Antibody substitutions against a VRR-NUC domain protein

The target is a VRR-NUC domain-containing protein from Bacillota. Its site spans a helix rich in lysine and arginine, a hydrophobic strand and a helical stretch bearing glutamates.

Target sequence: MRERDVESYLKTNIERIGGMCLKFVSPGKSGVPDRICLLPNGRQFFVELKAPGKKLTALQRKVKKQFMQLGHTVFVADCKKEVDEIIDYVTGRWPE

Starting antibody Fv: VH: QVQLQQSGPRLVRPSQTLSLTCAISGDSITAASNAWSWIRQSPSRGLEWLGRTYPDYSWVNDYAVSVKSRITVNPDTSRNQFTLQLNSVTPEDTALYYCARSTVSTGKIDIWGQGTLVTVSS VL: QSALTQPASVSGSPGQSITISCTGTSSDVDRYYGFSWYQQHPDKAPKVLLYEDSKRPSGVSSRFSGSKSGNTASLTISGLQAEDQADYHCSSETEDDELVFGGGTKLTVL

In silico complex, binder last:
Amino acid sequence: MRERDVESYLKTNIERIGGMCLKFVSPGKSGVPDRICLLPNGRQFFVELKAPGKKLTALQRKVKKQFMQLGHTVFVADCKKEVDEIIDYVTGRWPE
Amino acid sequence: QVQLQQSGPRLVRPSQTLSLTCAISGDSITAASNAWSWIRQSPSRGLEWLGRTYPDYSWVNDYAVSVKSRITVNPDTSRNQFTLQLNSVTPEDTALYYCARSTVSTGKIDIWGQGTLVTVSS
Amino acid sequence: QSALTQPASVSGSPGQSITISCTGTSSDVDRYYGFSWYQQHPDKAPKVLLYEDSKRPSGVSSRFSGSKSGNTASLTISGLQAEDQADYHCSSETEDDELVFGGGTKLTVL
């Protein structure tokens, strides 16, 4: 399974819950998350996608912390199970 | 006004576990952008950051390589406090221990506890 | 021991400017992100002076300034005063999510 397979699965599942999953690009800042996801009622979050078993680079971890400092969630997913967990979280099905 | 109040034993025997507690007032342990750290200071080693815990969509722990095999930092959200556990201590773990609030994105440490001098000795 | 190297001591006279350096020990590309500086008087906890290389928290005198070039950060204290006599520590976060401190610099005001 490749990173693009995880990305396609994310996009499909975000669209099924009424959202948009767009590529996120910032020419002036390296290490930004791969995707911005927009849900109904003004909800938004970011997702960094990795090939299975791959981890964030140091720069990506730093940028994720910067986003979090500003109150923005960055999820990380390297498999379909982790995408399912993201969907559960954002739809209110995540166990507390 | 944010304050950190430390508690725990001041004498620990070699091979035992050092346990300290840091109680938070004026802030929430779950507040976004803050990490909760343990730092120690000794004359021979200066300031040493040991580790931190902070909330993401789940709790994240970062630990210094030098103690990673022996350390645990645990949040306790119901009591608004966090703990240090350092296993298998030796006399080299004798130090003044601080808990602290830091900023996740920058590592800036802006609030320090009062310090607890812990002696590891037979 | 320390991944950050500071001079052990520095001295200056009242009214002068002094600079304390802090250098990461990596031989590779920048491995350290954003430097912070702390002032510590005897028997007290450290107090943050600067973060993100040059930013001052509210309440810190503009006499304290900072800069960074590569893996070397600098703290400059202008208009040196007797109460500036203290220990000064630098810190940074490494690429491995570790916060590290320098060995500290004792500033003596003559």

All structures and outcomes here are computed, and none has been checked by experiment. Numbering is sequential along each chain. Antibody residues are marked heavy or light, and unmarked residues are the target's. Each step is compared with the parent, the best design so far.

Is the heavy S33F variant worth pursuing for binding?

Prediction: No, it binds worse. The CDR-H1 serine rests against Q69, while the variant has no reliable pose. A bulky ring may fit poorly here, and the serine stays.

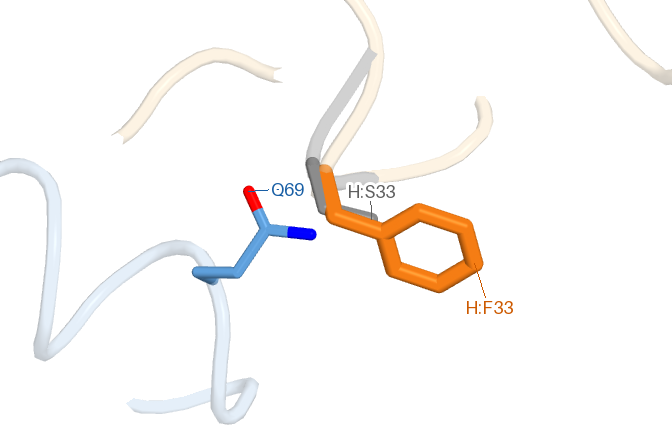
Heavy S33F beside Q69, with the old side chain gray, the new one orange and target residues blue. In every panel, a dashed line is a polar contact in that particular model; the description keeps to bonds found in a majority of the models.

Where does heavy Y57T with light D97W land relative to the parent?

Prediction: Far below it. In the parent, heavy Y57 in CDR-H2 lies against F75 and Y89, and light D97 in CDR-L3 forms salt bridges with R61 and K65. The variant cannot be placed confidently. Losing either the aromatic packing or the charge pairing could be responsible.

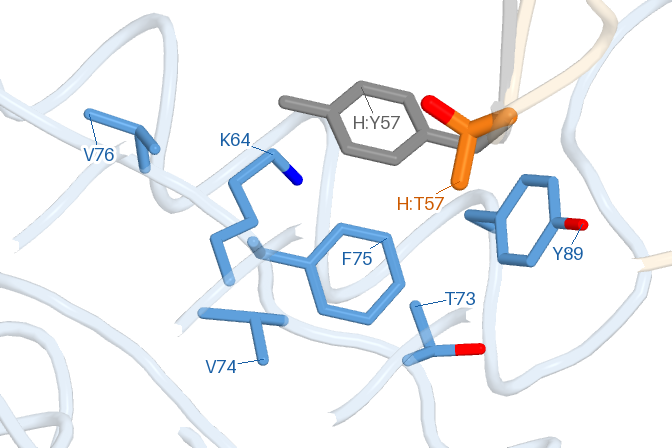
Heavy Y57T with target residues including F75, V76 and Y89.

Does heavy S33D make the association less stable?

Prediction: Yes, much less stable. Aspartate puts a charge where serine meets Q69, and no dependable pose results. Since aspartate is fairly small, bulk is probably not the only constraint here.

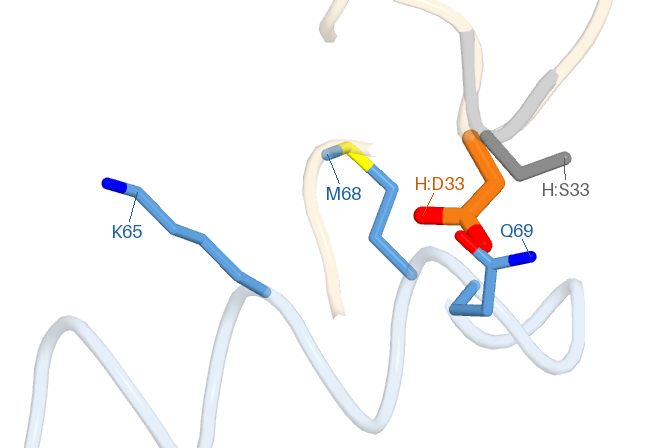
Heavy S33D near K65, M68 and Q69.

Would adopting heavy T103Y with light Y33Q improve our hit?

Prediction: No, it is a large setback. Heavy T103 in CDR-H3 only grazes Q69, while light Y33 in CDR-L1 leans on K62. The variant's placement is uncertain, and the effect of adding one ring cannot be separated from that of removing the other.

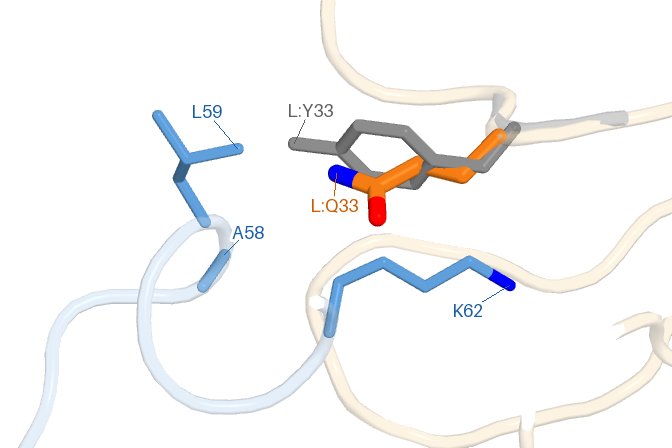
Light Y33Q near A58, L59 and K62.

Does heavy S58R with heavy S105A bind more tightly than the parent?

Prediction: Yes, it binds more tightly and becomes the parent. Heavy S58 in CDR-H2 has no lasting contact, whereas the longer, positive arginine reaches E82 for a salt bridge. In CDR-H3, heavy S105 meets K65 and Q69 and makes a backbone hydrogen bond to K62; alanine keeps only the Q69 packing in this model. The new bridge plausibly helps, but neither substitution is tested alone.

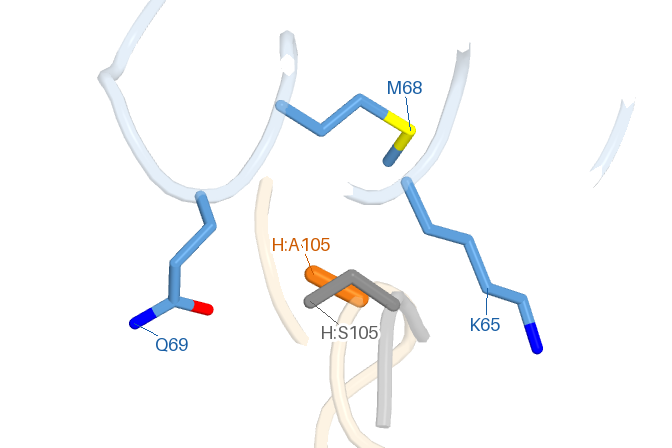
Heavy S105A near K65, M68 and Q69.

Is heavy R58Y with light T94Y worth pursuing?

Prediction: No, it binds far worse. Tyrosine cannot reproduce the arginine's salt bridge to E82, and a ring replacing light T94 may disturb that residue's backbone hydrogen bond to R61. Without a trustworthy pose, both explanations remain tentative.

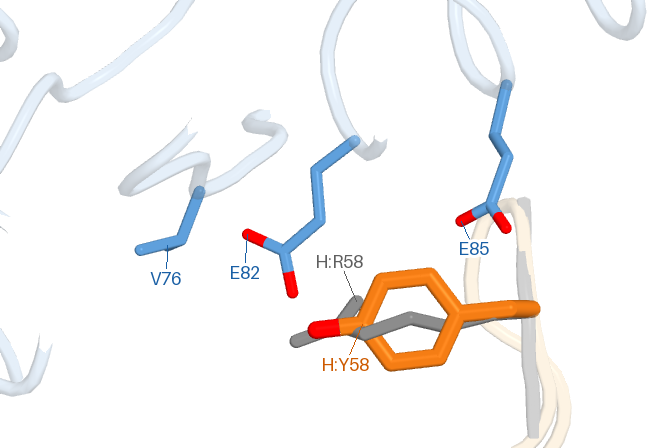
Heavy R58Y near V76, E82 and E85.

Where does heavy Y54D with heavy V104D land against the parent?

Prediction: Far below it. In this parent, heavy V104 presses on M68, and heavy Y54 has no persistent contact. The variant finds no clear binding position, perhaps because carboxylates are costly to bury near a nonpolar methionine.

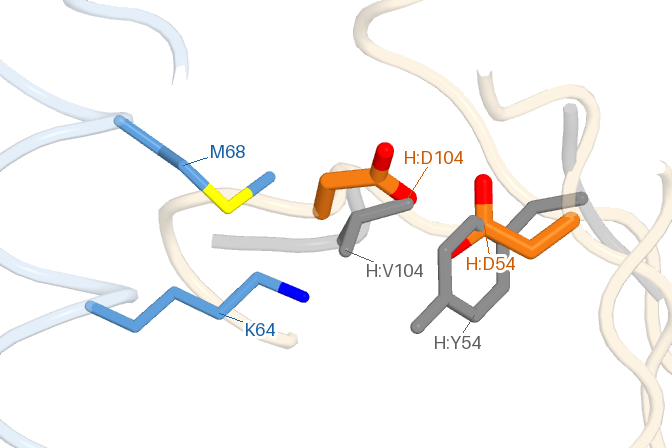
Heavy V104D and heavy Y54D near K64 and M68.

Does heavy Y57H destabilize the association?

Prediction: Yes, severely. The tyrosine nestles among F75, E82, E85, I86 and Y89 and hydrogen bonds to the backbone of V76. The histidine variant has no reliable pose. Its smaller, more polar ring probably cannot both cover this surface and reach the strand's backbone.

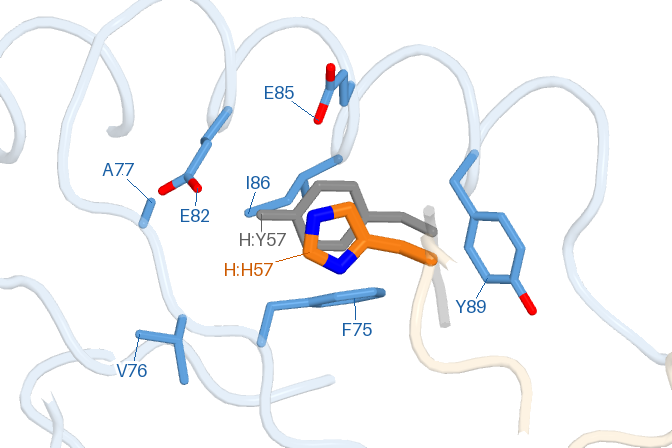
Heavy Y57H with target residues including F75, V76, I86 and Y89.

Would switching to light E93Y with light D96N improve our hit?

Prediction: No, it is a setback. Light E93 forms salt bridges with R61 and K65, while tyrosine there makes no steady contact. Light N96 brushes R61, where the aspartate had no lasting partner, and light E95 loses its packing against A58. The lost charge pairing is the likeliest cost.

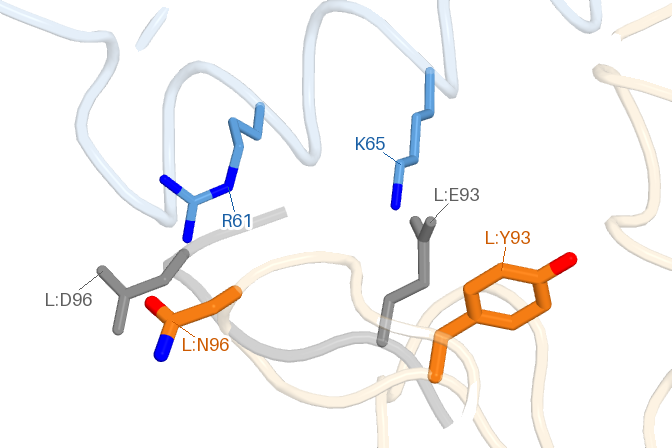
Light E93Y and light D96N near R61 and K65.

Does light Y33E with light D97N bind more tightly than the parent?

Prediction: No, binding is essentially unchanged, and the parent stays. Light Y33 lies along R61 and K62 and hydrogen bonds to the A58 backbone; glutamate instead forms salt bridges with K62 and K65. Light D97N gives up a bridge to R61 and only skims R61 and K65. Elsewhere, light D30 gains a bridge to R61, light Y32 replaces light E95 against A58, and heavy R58 loses its bridge to E82. Gains and losses appear to cancel.

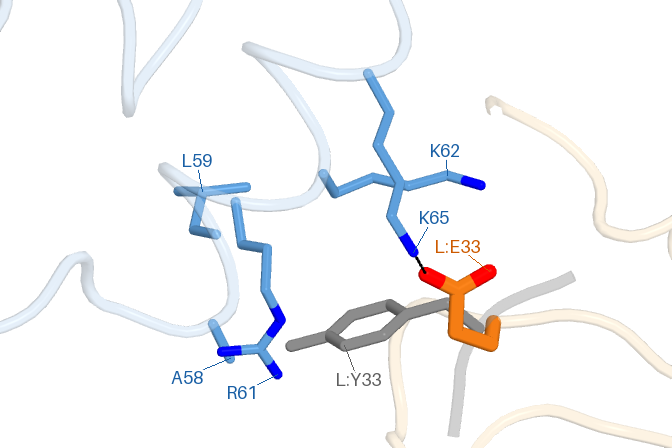
Light Y33E with target residues including R61, K62 and K65.

Is heavy P55L worth pursuing for binding?

Prediction: Yes, it binds better and is carried forward. Proline makes no steady contact, and leucine only grazes M68, so the contacts do not explain the gain. Removing proline's backbone constraint may let CDR-H2 settle more favorably.

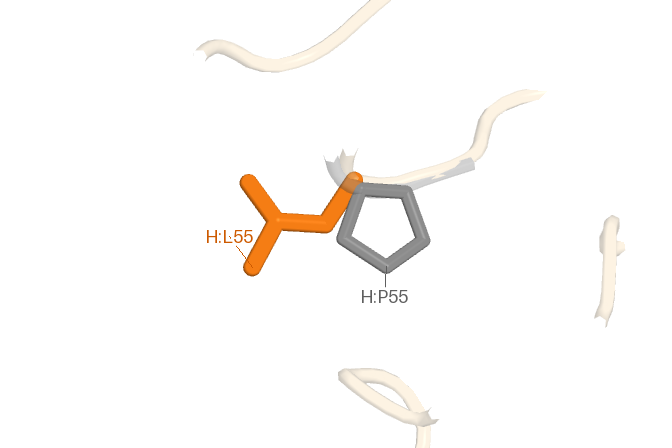
Heavy P55L, with no target residue close enough to be drawn.

Where does heavy Y54R land relative to the parent?

Prediction: Far below it. The tyrosine now rests on M68, and the arginine variant cannot be placed with confidence. Methionine pairs well with aromatic rings, so a charged group is probably a poor replacement.

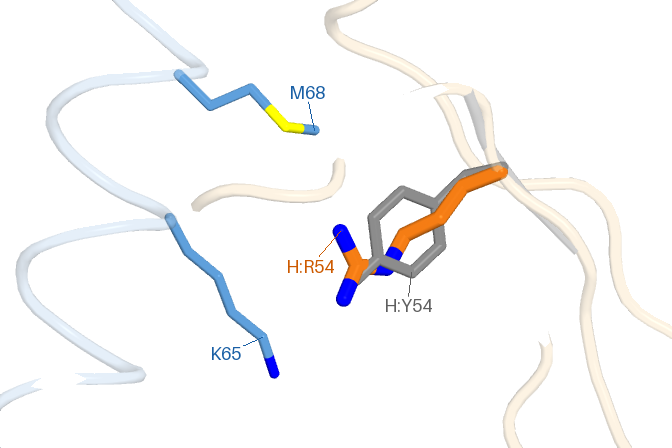
Heavy Y54R near K65 and M68.

Does heavy Y57I with light Y32T make the association less stable?

Prediction: Yes, far less stable. Heavy Y57 covers T73, F75 and Y89 and hydrogen bonds to the V76 backbone, while light Y32 meets L59 and K62. The variant's pose is unresolved. Isoleucine lacks both ring and hydroxyl, a plausible cost, though the light substitution may contribute.

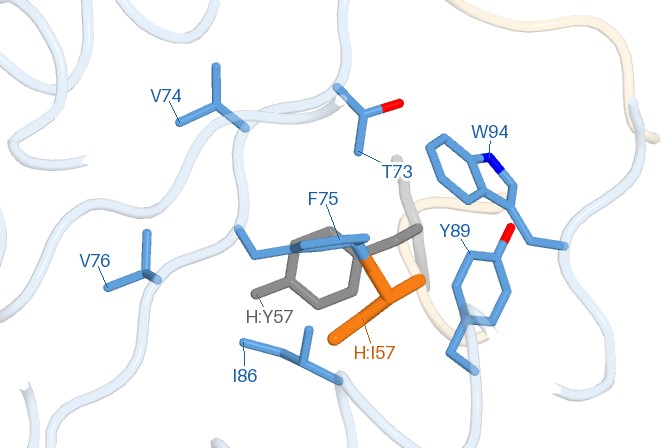
Heavy Y57I with target residues including T73, F75, V76 and Y89.

Would adopting light D30G with light E95D improve our hit?

Prediction: Yes, it is an improvement and becomes the parent. Glycine gives up light D30's faint touch on A58. Light D95 keeps the glutamate's backbone hydrogen bond to R61 and adds packing against A58, while light Y32 gains a backbone hydrogen bond to K62. The smaller residues may seat the light loops more snugly, though their separate shares are unknown.

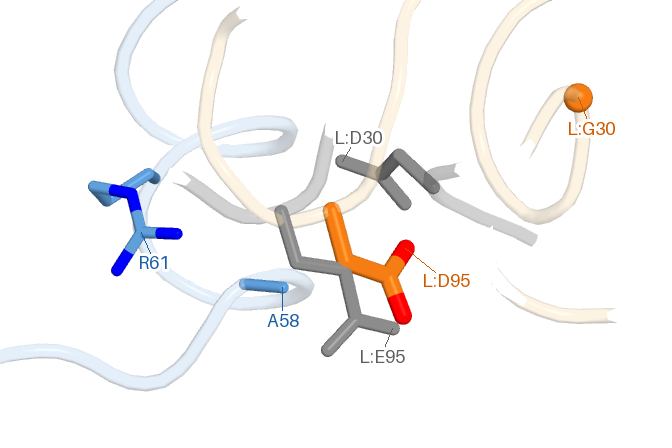
Light E95D and light D30G near A58 and R61.

Does heavy Y54M with light Y33E bind more tightly than the parent?

Prediction: No, binding is weaker. Methionine keeps the M68 contact and adds K65. Glutamate adds a salt bridge to the K62 contact but loses light Y33's packing and hydrogen bond with K65. Heavy A105 trades K65 packing for a backbone hydrogen bond to Q69, and light Y32 loses its bond to K62. The new contacts apparently do not repay these losses.

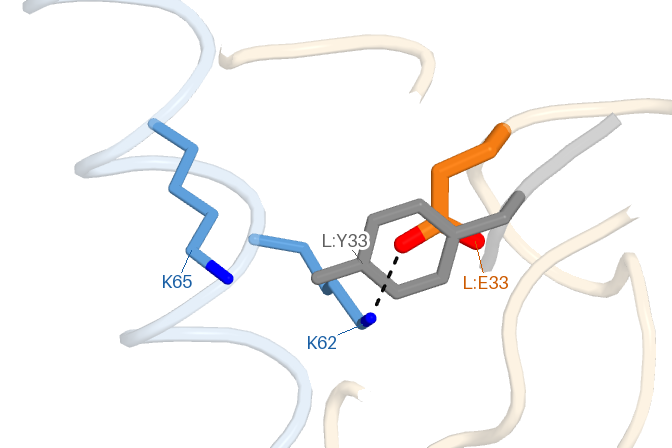
Light Y33E beside K62 and K65.

Is heavy S33L with light Y32I worth pursuing?

Prediction: No, it binds worse. Leucine still touches Q69 but lacks the serine's hydrogen bond to its backbone. Isoleucine keeps the tyrosine's contacts with A58 and K62 but misses L59. Heavy A105 also loses its bond to K62, and light Y33 its packing against K65, suggesting a looser fit along the helix.

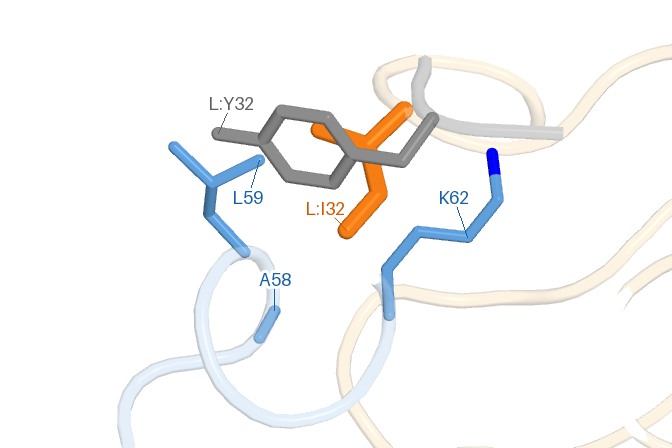
Light Y32I near A58, L59 and K62.

Where does heavy S33N with heavy R58K land relative to the parent?

Prediction: On par, so the parent stays. Asparagine preserves the serine's packing and hydrogen bond with Q69. Arginine bridges E82 and E85 and leans on W94, whereas lysine keeps only the E85 bridge. Retaining a neutral hydrogen bond donor and a positive charge seems sufficient.

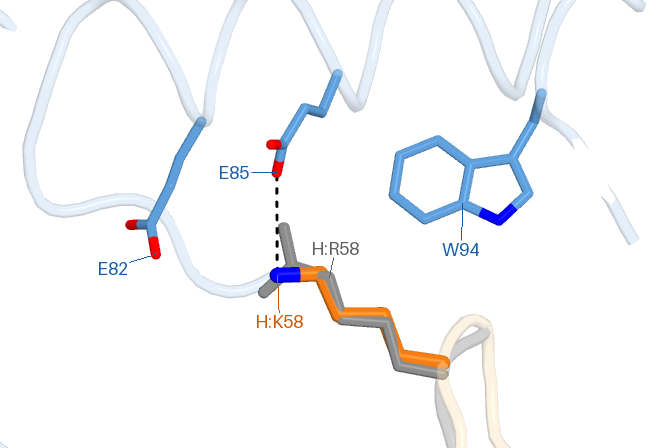
Heavy R58K near E82, E85 and W94.

The best design overall carries heavy P55L, heavy S58R, heavy S105A, light D30G and light E95D. It is predicted to bind far better than the start, with a confidently modelled interface.

Its sequence: VH: QVQLQQSGPRLVRPSQTLSLTCAISGDSITAASNAWSWIRQSPSRGLEWLGRTYLDYRWVNDYAVSVKSRITVNPDTSRNQFTLQLNSVTPEDTALYYCARSTVATGKIDIWGQGTLVTVSS VL: QSALTQPASVSGSPGQSITISCTGTSSDVGRYYGFSWYQQHPDKAPKVLLYEDSKRPSGVSSRFSGSKSGNTASLTISGLQAEDQADYHCSSETDDDELVFGGGTKLTVL

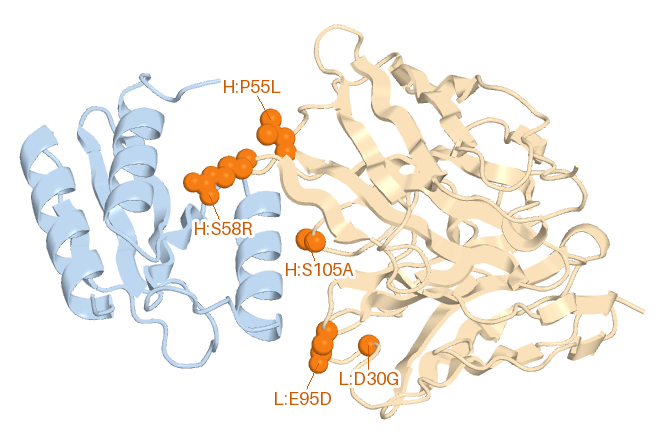
The final complex, with the target pale blue, the antibody pale orange and side chains that differ from the start as orange spheres.

Against this target, the predictions favor aromatic packing flanked by complementary charges. Tyrosine suits heavy 57, covering F75 and Y89 while bonding to the V76 backbone. Heavy Y54 and heavy V104 give M68 uncharged surfaces, and heavy 33 appears to want a small, neutral hydrogen bond donor for Q69. A positive residue at heavy 58 matches E82 and E85, while acids at light 93 and light 97 match the R61 and K65 patch. Tyrosines at light 32 and light 33 line the helix around K62. Leucine is favored over proline at heavy 55; the support for smaller residues at heavy 105, light 30 and light 95 comes only from paired substitutions.

The predictions argue against replacing heavy Y57, putting charge at heavy 54 or heavy 104, and giving heavy 33 an acid or a bulky hydrophobic group. They also suggest that a new salt bridge need not help when it displaces good packing and hydrogen bonds.